# Side chains at an antibody interface with Cas2

The target is the bacterial CRISPR-associated endoribonuclease Cas2: MYLLITYDVCTSSPSGAKRLRQVARICQNYGQRVQNSVFECLVEPAQFVSLQHQLLSVIDKELDSLRIYHLGNNYKRQIFCFGKVTSFEIEGELII

The starting binder is an antibody Fv: VH: QVQLQQPGSELVRPGASVKLSCKASGYDISLLVTHWVKQRPGQGLEWIGNILPLVGNINYNEKFKRKATLTVDTSSNTAYMELSSLTSEDSAVYFCTVRMMAYWGQGTSVTVSS VL: DVVMTQTPLSLPVSLGDQASISCRSSQSLVNEDGFTDLHWYLQKPGQSPKLLIYKVSNRFSGVPDRFSGSGSGTDFTLKISRVEAEDLGVYFCSQYLNFTTTFGGGTKLEIK

Folding the sequences together gives this model.
Amino acid sequence: MYLLITYDVCTSSPSGAKRLRQVARICQNYGQRVQNSVFECLVEPAQFVSLQHQLLSVIDKELDSLRIYHLGNNYKRQIFCFGKVTSFEIEGELII
Amino acid sequence: QVQLQQPGSELVRPGASVKLSCKASGYDISLLVTHWVKQRPGQGLEWIGNILPLVGNINYNEKFKRKATLTVDTSSNTAYMELSSLTSEDSAVYFCTVRMMAYWGQGTSVTVSS
Amino acid sequence: DVVMTQTPLSLPVSLGDQASISCRSSQSLVNEDGFTDLHWYLQKPGQSPKLLIYKVSNRFSGVPDRFSGSGSGTDFTLKISRVEAEDLGVYFCSQYLNFTTTFGGGTKLEIK
């Protein structure tokens, strides 16, 4: 499974800097940073479950946002969105 | 299955420009970082730059910043690299590669000849 | 600029030998998150490079366990425990810092 992971951590909050570092370190175990808050990850299905669980245990769902673009076969993509909902439209399947 | 399709060769004249294509199949190219790599005959690999269309991010090797221009056409699922002001030093094989450089095209052999 | 230096330039072997290829960087490859993006590739004649090892020591899918990577900071090693004919070609290391990549000059693994 190939993933593009984007995140926006509220760094103005009390624990924001810590959460930002923790998200990056979790992603580093599964992939490579391609922009400041963007990772490209390669995972097996069991690793995806673990990765998602780890990220959800760190983010603040009221302050932060997390998007996981699952790169599927035949250009099908699924978008997994967690935390603060942005005002921009999201193409594909939305799962909160 | 990820596949990257590149033309086999291009013959161009000095001072001209060439636009090299890298057509992705099996994935949406807007969600992958596409890298471009140069290899002159009998020489090693030189990284040219990369592009991630979803966030509009482009990075260049400083050596190539005035030589190469990276773009993506999402409607055709194709990455492009334009090389300008061609000289004999630009004669090389040019690869595109994705997924942390795990998947590579077959490369385009560019020959700059008068 | 991060300079990557590989040694040897040429490594003649007999089939079944151990092989060891060195890659050194001009600066530490440890990124801001404490990880090291040092990768190894094999390019066979007339082919595109293929990923073998990523992040120092992780074998890519389908890569035999006779390949191993090690090292830290500025010094890295690729080892092949028993060379097979399919292992012949040119090996490259690469580094990835600040969204850019530099390759080593290559090591040709060839028959004695």

Numbering is sequential along each chain rather than by an antibody scheme. Antibody residues are marked heavy or light, and all others belong to the target.

The site lies mostly on the target's strands. The heavy chain covers a hydrophobic surface that includes Tyr2, Leu4, Val34, Tyr69 and Leu71, and also reaches Glu40 and Arg77. The light chain meets a more polar stretch, from Arg25, Gln28 and Asn29 on a helix to Gln32 and Arg33 on a strand.

All structures and outcomes here come from computation, not from measurement. Each mutant is compared with the parent sequence, meaning the best design so far.

## Contacts along the strands and helix

Heavy L31N with light Y96L ranks far worse than the starting design. In the parent, heavy Leu31 lies against Leu4, Tyr69, Leu71 and Arg77, while light Tyr96 rests on Gln32 and hydrogen bonds to the Arg33 backbone. The mutant cannot be placed reliably, so its contacts are unknown. Asparagine probably suits the greasy patch poorly, and leucine lacks tyrosine's hydroxyl, but either change could be responsible.

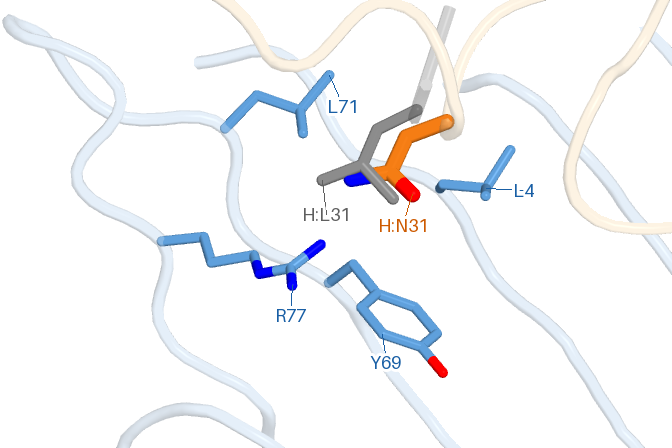
Heavy L31N is overlaid on the parent's pose, with the old side chain gray, the new one orange, and target Leu4, Tyr69, Leu71 and Arg77 blue. These views use one predicted model apiece and draw its polar contacts as dashes; only those that persist from model to model count as bonds in the text.

Heavy Y27E/L31N comes out far behind in the prediction. Both original side chains touch Leu71, and replacing them with a charge and an amide leaves no dependable binding geometry. The recurrence of heavy L31N suggests that this patch prefers a nonpolar partner, although that change is never tested alone.

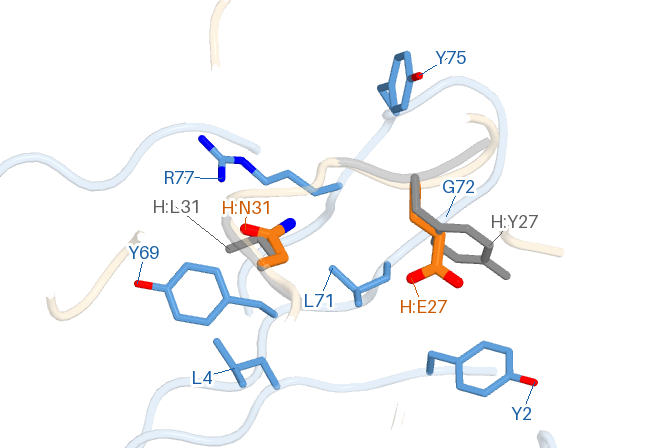
Heavy Y27E/L31N is superposed on the parent's pose near target Leu4, Tyr69, Leu71 and Arg77.

With heavy M100L and light F35L, predicted affinity decreases sharply. Heavy Met100 originally lies over Gly31 and Gln32, and light Phe35 spreads across Arg25, Gln28 and Asn29. The model finds no convincing arrangement for the mutant. Leucine is still hydrophobic, so shape may matter: it has neither methionine's reach nor phenylalanine's flat face.

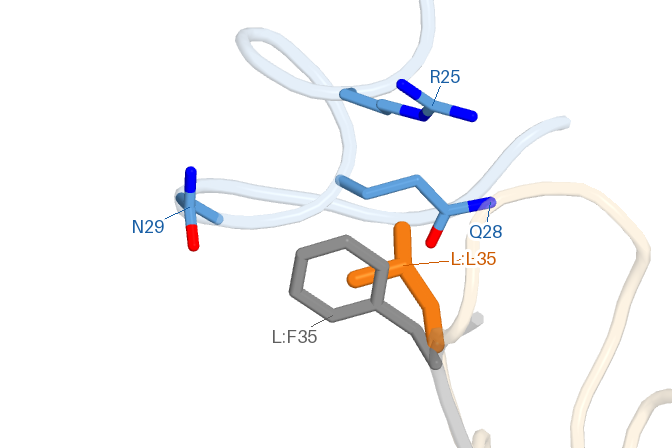
Light F35L is laid onto the parent's pose beside target Arg25, Gln28 and Asn29.

Heavy V55F/R99W ranks about level with the parent and is not kept. Heavy Val55 only grazes Val38, whereas phenylalanine there reaches Leu4, Thr6 and Val38. Heavy Trp99 keeps the arginine's contact with Tyr2 and adds Cys41 and Leu42, while heavy Met100 leaves Gly31. Covering more surface does not automatically improve a design.

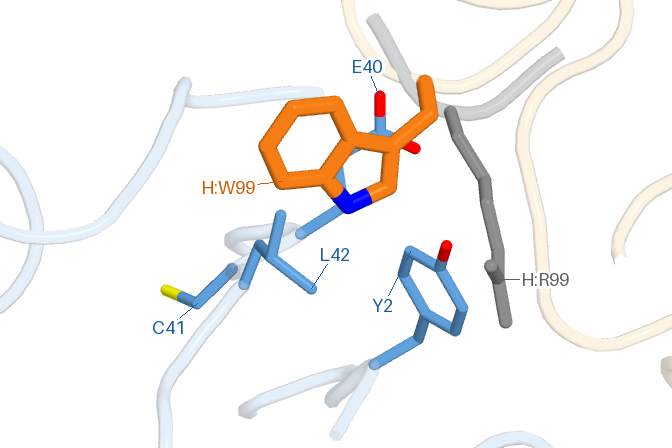
Heavy R99W is shown with target Tyr2, Glu40, Cys41 and Leu42.

Heavy L31I/V33T leaves predicted affinity essentially unchanged, so the parent stays. Heavy Ile31 retains Leu71 and Arg77 but gives up Leu4 and Tyr69. Heavy Thr33 trades the valine's packing on Val34 for an added hydrogen bond to Glu40. The changes may each be tolerated here, or their effects may cancel.

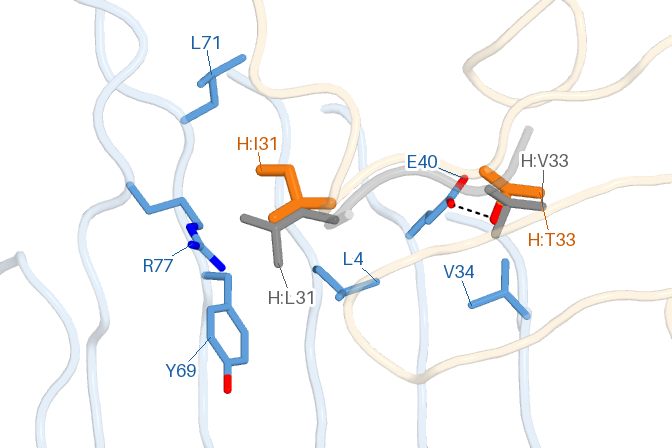
Heavy L31I/V33T appears among target Leu4, Val34, Glu40, Tyr69, Leu71 and Arg77.

The CDR-H2 mutant heavy L52I/N57T ranks far worse. In the parent, heavy Leu52 only brushes Val34 and Val38, while heavy Asn57 lies against Gln35 and hydrogen bonds to it. The mutant's placement is too uncertain to interpret. Both new residues branch close to the backbone, which might disturb the loop's shape.

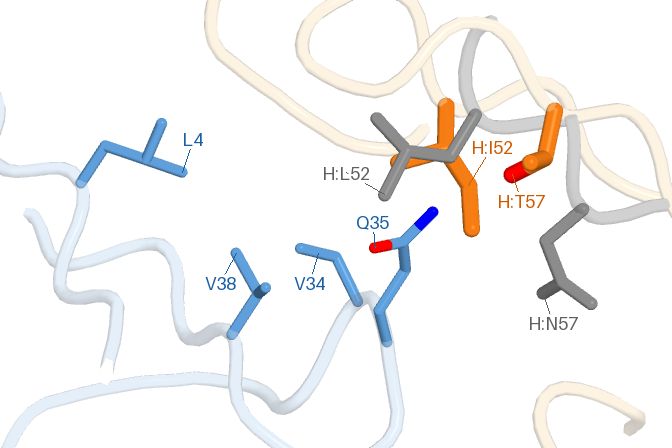
Heavy L52I/N57T is drawn with target Leu4, Val34, Gln35 and Val38.

Pairing heavy S30E with light F35L brings a large decrease in predicted affinity. Heavy Ser30 makes only glancing contact with Arg77, and no trustworthy pose shows whether glutamate could pair with it. Both mutants carrying light F35L fall far behind, which suggests, without isolating the cause, that the ring against the helix matters.

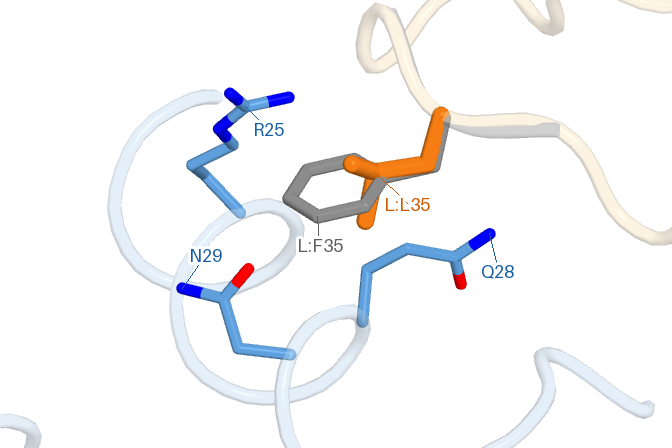
Light F35L is seen beside target Arg25, Gln28 and Asn29.

## Around target Gln32 and Tyr2

Light D37N ranks about the same as the parent sequence, which remains the starting design. The aspartate skims Gln28 and Gln32, and the neutral asparagine settles against Gln32. Nearby, light Asn31 gains a hydrogen bond to Gln28 while light Glu32 loses its salt bridge to Arg33, so gains and losses may balance.

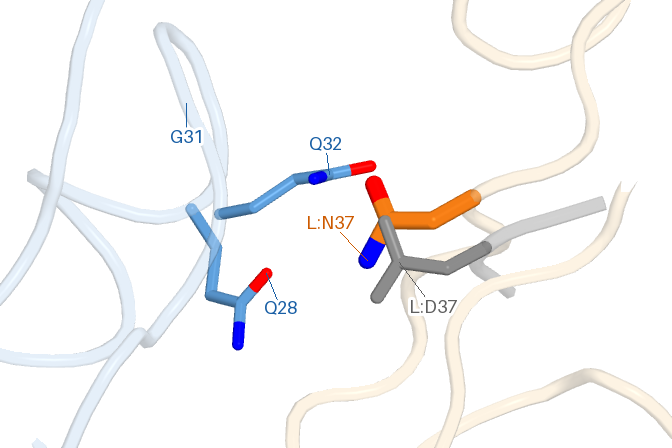
Light D37N is shown with target Gln28, Gly31 and Gln32.

With heavy R99M, predicted affinity increases greatly, and this mutant becomes the parent sequence. Methionine lies against Tyr2 just as arginine does. Elsewhere, heavy Leu52 gains packing on Val34 and heavy Met100 on Glu40, while heavy Asn57 shifts from Gln35 to the Val34 backbone. A slim, uncharged side chain may let the surrounding loops seat better. Removing the charge may not suffice, since tryptophan here, alongside heavy V55F, brings no gain.

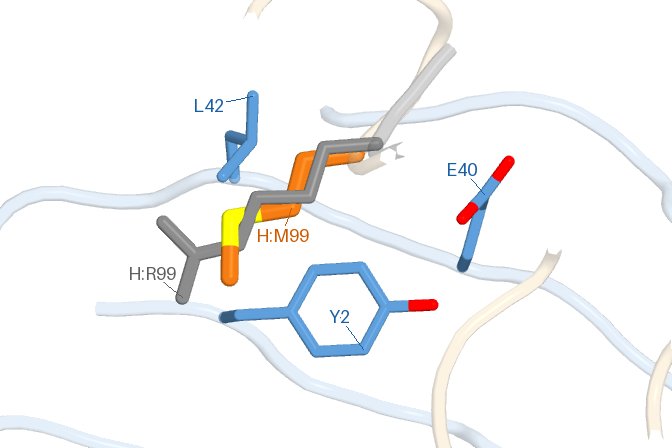
Heavy R99M is pictured near target Tyr2, Glu40 and Leu42.

Light D37Q/Y96V comes out ahead in the prediction, and both changes are carried forward. Light Gln37 keeps the Gln32 contact that aspartate makes in this parent and adds hydrogen bonds to Gln28 and the Gly31 backbone. Light Val96 stays on Gln32 but lacks the tyrosine's contacts with Arg33. Across the interface, the heavy Gly26 backbone gains hydrogen bonds to Asn74 and Tyr75. The benefit may involve a shift of the whole Fv, and neither change can be credited alone.

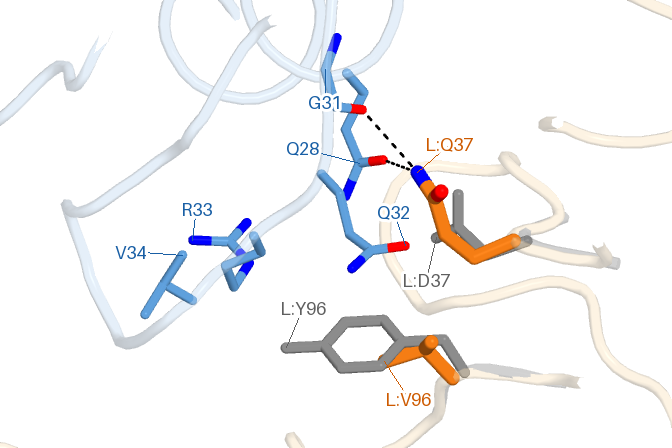
Light D37Q/Y96V is displayed with target Gln28, Gly31, Gln32, Arg33 and Val34.

## CDR-L1 and CDR-H1

Light N31L/F35M ranks worse than this new parent. Light Leu31 sits more fully on Gln28 than the asparagine does, but light Met35 lacks the ring's contact with Arg25, and light Asp33 loses its hydrogen bond and packing with Gln28. The result again fits a preference for an aromatic face on the helix, though the disturbed polar contacts could matter as much.

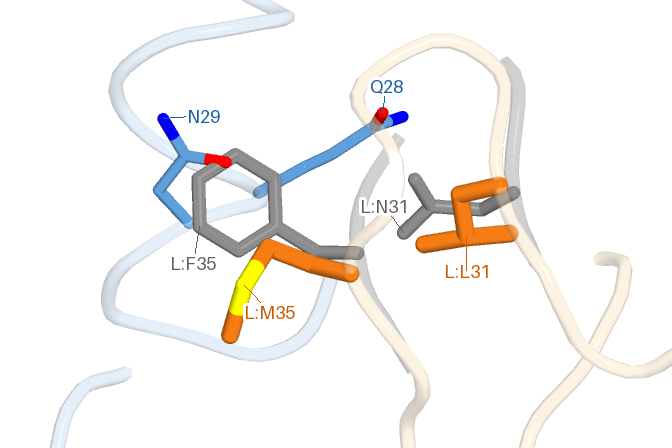
Light N31L/F35M is shown near target Gln28 and Asn29, with the parent laid onto the mutant's pose.

Heavy V33T, now on its own, falls far behind in the prediction. Valine's packing on Val34 and Glu40 gives way to hydrogen bonds with Glu40. Heavy Gly26 also loses its backbone pairing with Asn74 and Tyr75, and heavy Tyr27 leaves Asn73. The same change is neutral alongside heavy L31I in the starting design, which lacks those contacts, so its cost may depend on how CDR-H1 is seated.

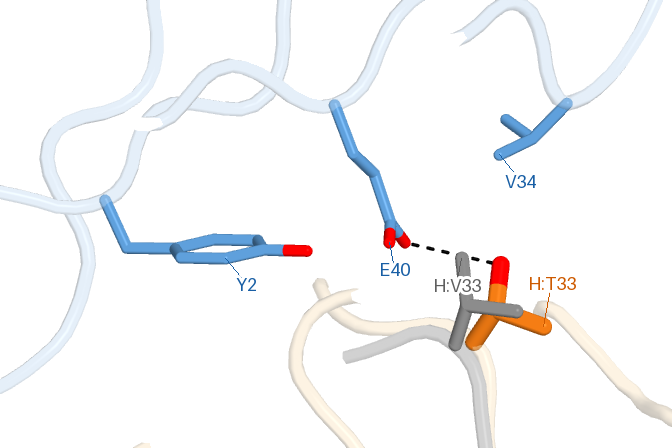
Heavy V33T appears with target Tyr2, Val34 and Glu40.

Predicted affinity decreases with heavy L32I. The leucine rests on Tyr2 in the parent, whereas isoleucine leaves it and scarcely reaches Leu71. Heavy Gly26 loses its bonds to Tyr75, and heavy Tyr27 again parts from Asn73. Merely moving a side chain's branch point seems enough to unsettle this loop.

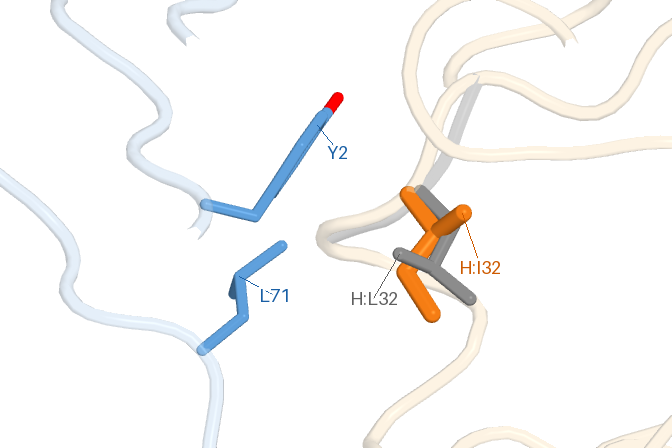
Heavy L32I is drawn beside target Tyr2 and Leu71.

## Around target Gln28, Gly31 and Glu40

Heavy M100Y combined with light D33Q ranks worse. Heavy Tyr100 preserves most of the methionine's contacts, though not the one with Cys41. Light Gln33 still touches Gln28 but loses the aspartate's hydrogen bond to it and the salt bridge to Arg33. Losing that charge pair is a plausible cause, although the bulkier ring may contribute.

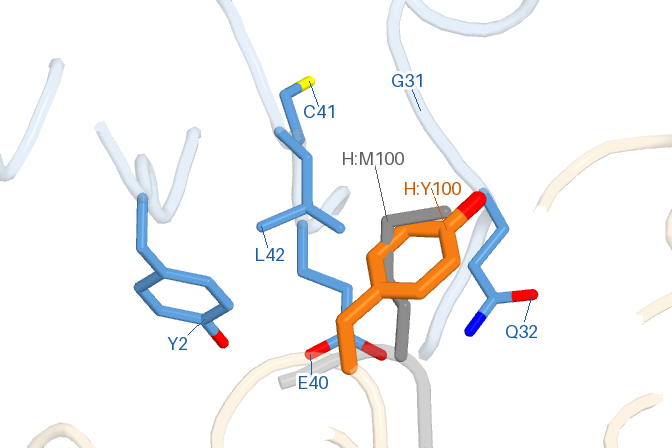
Heavy M100Y is shown among target Tyr2, Gly31, Gln32, Glu40, Cys41 and Leu42.

Heavy D28E combined with light Q37N ranks better and becomes the parent sequence. Heavy Glu28 maintains the salt bridge to Arg77 with a longer side chain. Light Asn37 stays on Gln32 but gives up the glutamine's hydrogen bonds to Gln28 and the Gly31 backbone, and light Lys55 takes over those partners. The shorter amide may make room for the lysine, or glutamate may reach Arg77 more comfortably; this mutant cannot separate the two.

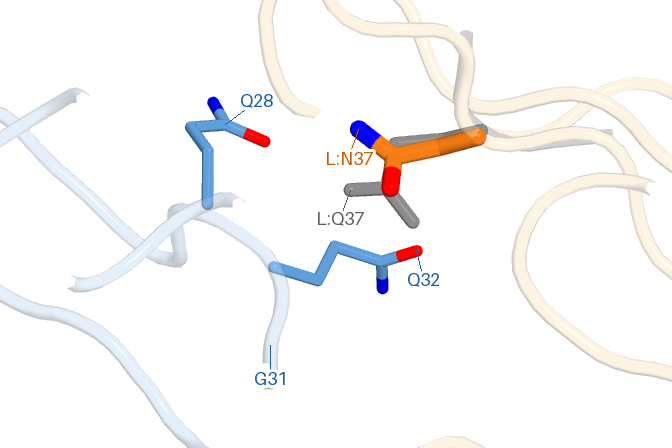
Light Q37N is seen with target Gln28, Gly31 and Gln32.

Light D33T/K55I comes out behind in the prediction. Light Thr33 keeps a hydrogen bond to Gln28 and touches Arg25, but cannot form the salt bridge to Arg33. Light Ile55 lies against Tyr30 and Gly31, without the lysine's hydrogen bonds to Gln28 and Gly31. Added packing appears to be a poor substitute for polar partners here.

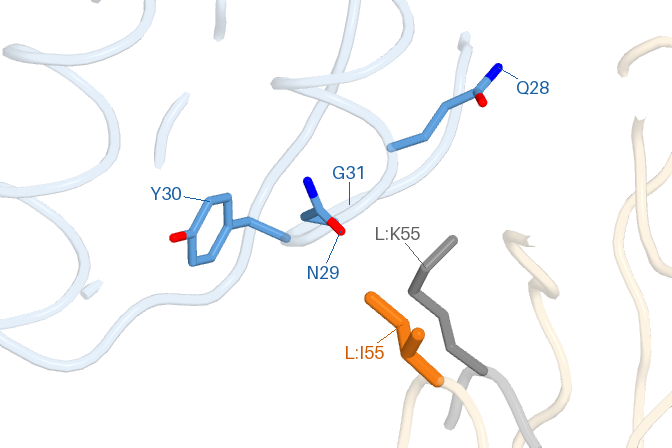
Light K55I is pictured beside target Gln28, Asn29, Tyr30 and Gly31.

For heavy V55H/M100W, predicted affinity decreases steeply. Heavy His55 exchanges the valine's Val38 contact for packing on Thr6 and a hydrogen bond to Gln35. Heavy Trp100 adds Tyr30 and Cys41 to the methionine's partners. However, heavy Gly26 loses its hydrogen bonds to Asn74 and Tyr75, suggesting that the extra bulk displaces another part of the interface.

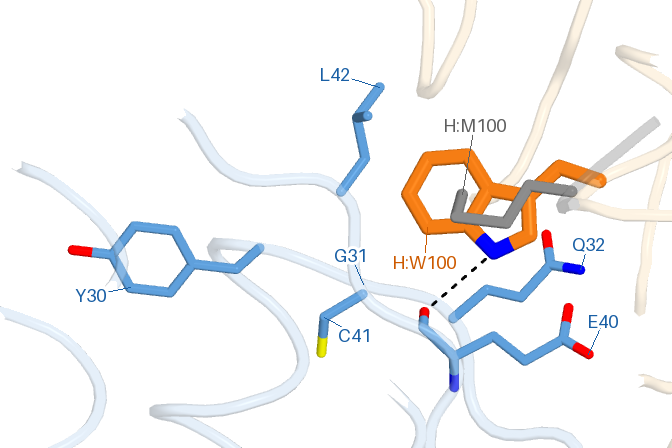
Heavy M100W is displayed with target Tyr30, Gly31, Gln32, Glu40, Cys41 and Leu42.

## The whole interface

The best design carries heavy D28E/R99M and light D37N/Y96V. It ranks far better than the start, and its interface is predicted with confidence.

Its sequence is: VH: QVQLQQPGSELVRPGASVKLSCKASGYEISLLVTHWVKQRPGQGLEWIGNILPLVGNINYNEKFKRKATLTVDTSSNTAYMELSSLTSEDSAVYFCTVMMMAYWGQGTSVTVSS VL: DVVMTQTPLSLPVSLGDQASISCRSSQSLVNEDGFTNLHWYLQKPGQSPKLLIYKVSNRFSGVPDRFSGSGSGTDFTLKISRVEAEDLGVYFCSQVLNFTTTFGGGTKLEIK

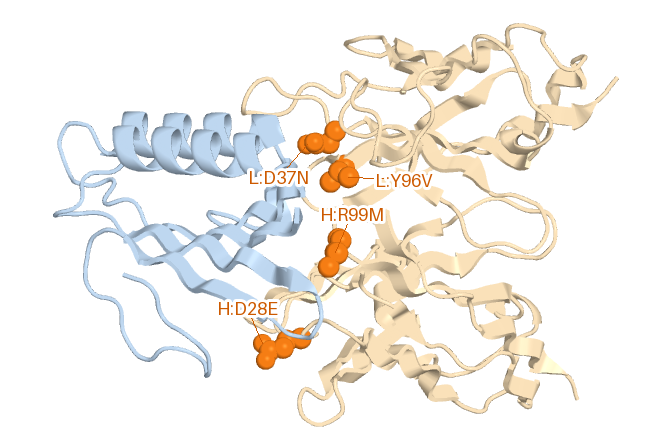
The final complex has the target in pale blue and the antibody in pale orange, with side chains that differ from the start as orange spheres.

On the target's strands, the predictions favor nonpolar side chains of moderate size. The clearest evidence is for heavy Met99 against Tyr2. Beside it, flexible heavy Met100 spans Gly31, Gln32, Glu40 and Leu42, while heavy Leu31, heavy Val33, heavy Leu52 and heavy Leu54 cover Leu4, Val34, Tyr69 and Leu71. The favored CDR-H1 offers an acid at heavy position 28 to Arg77 and brings the heavy Gly26 backbone against Asn74 and Tyr75.

On the polar side, the predictions favor aromatic light Phe35 on the helix, acidic light Asp33 facing Arg33, and light Lys55 donating hydrogen bonds to Gln28 and Gly31. A short amide at light position 37 and valine at light position 96 fit against Gln32. These preferences rest mostly on paired changes and are less certain individually.

The modelled results argue against asparagine at heavy position 31, removing the ring at light position 35, or neutralizing light Asp33, and no mutant with added rings in CDR-H2 or CDR-H3 comes out ahead. Once CDR-H1 lies against Asn74 and Tyr75, they also disfavor changes as modest as heavy L32I or heavy V33T.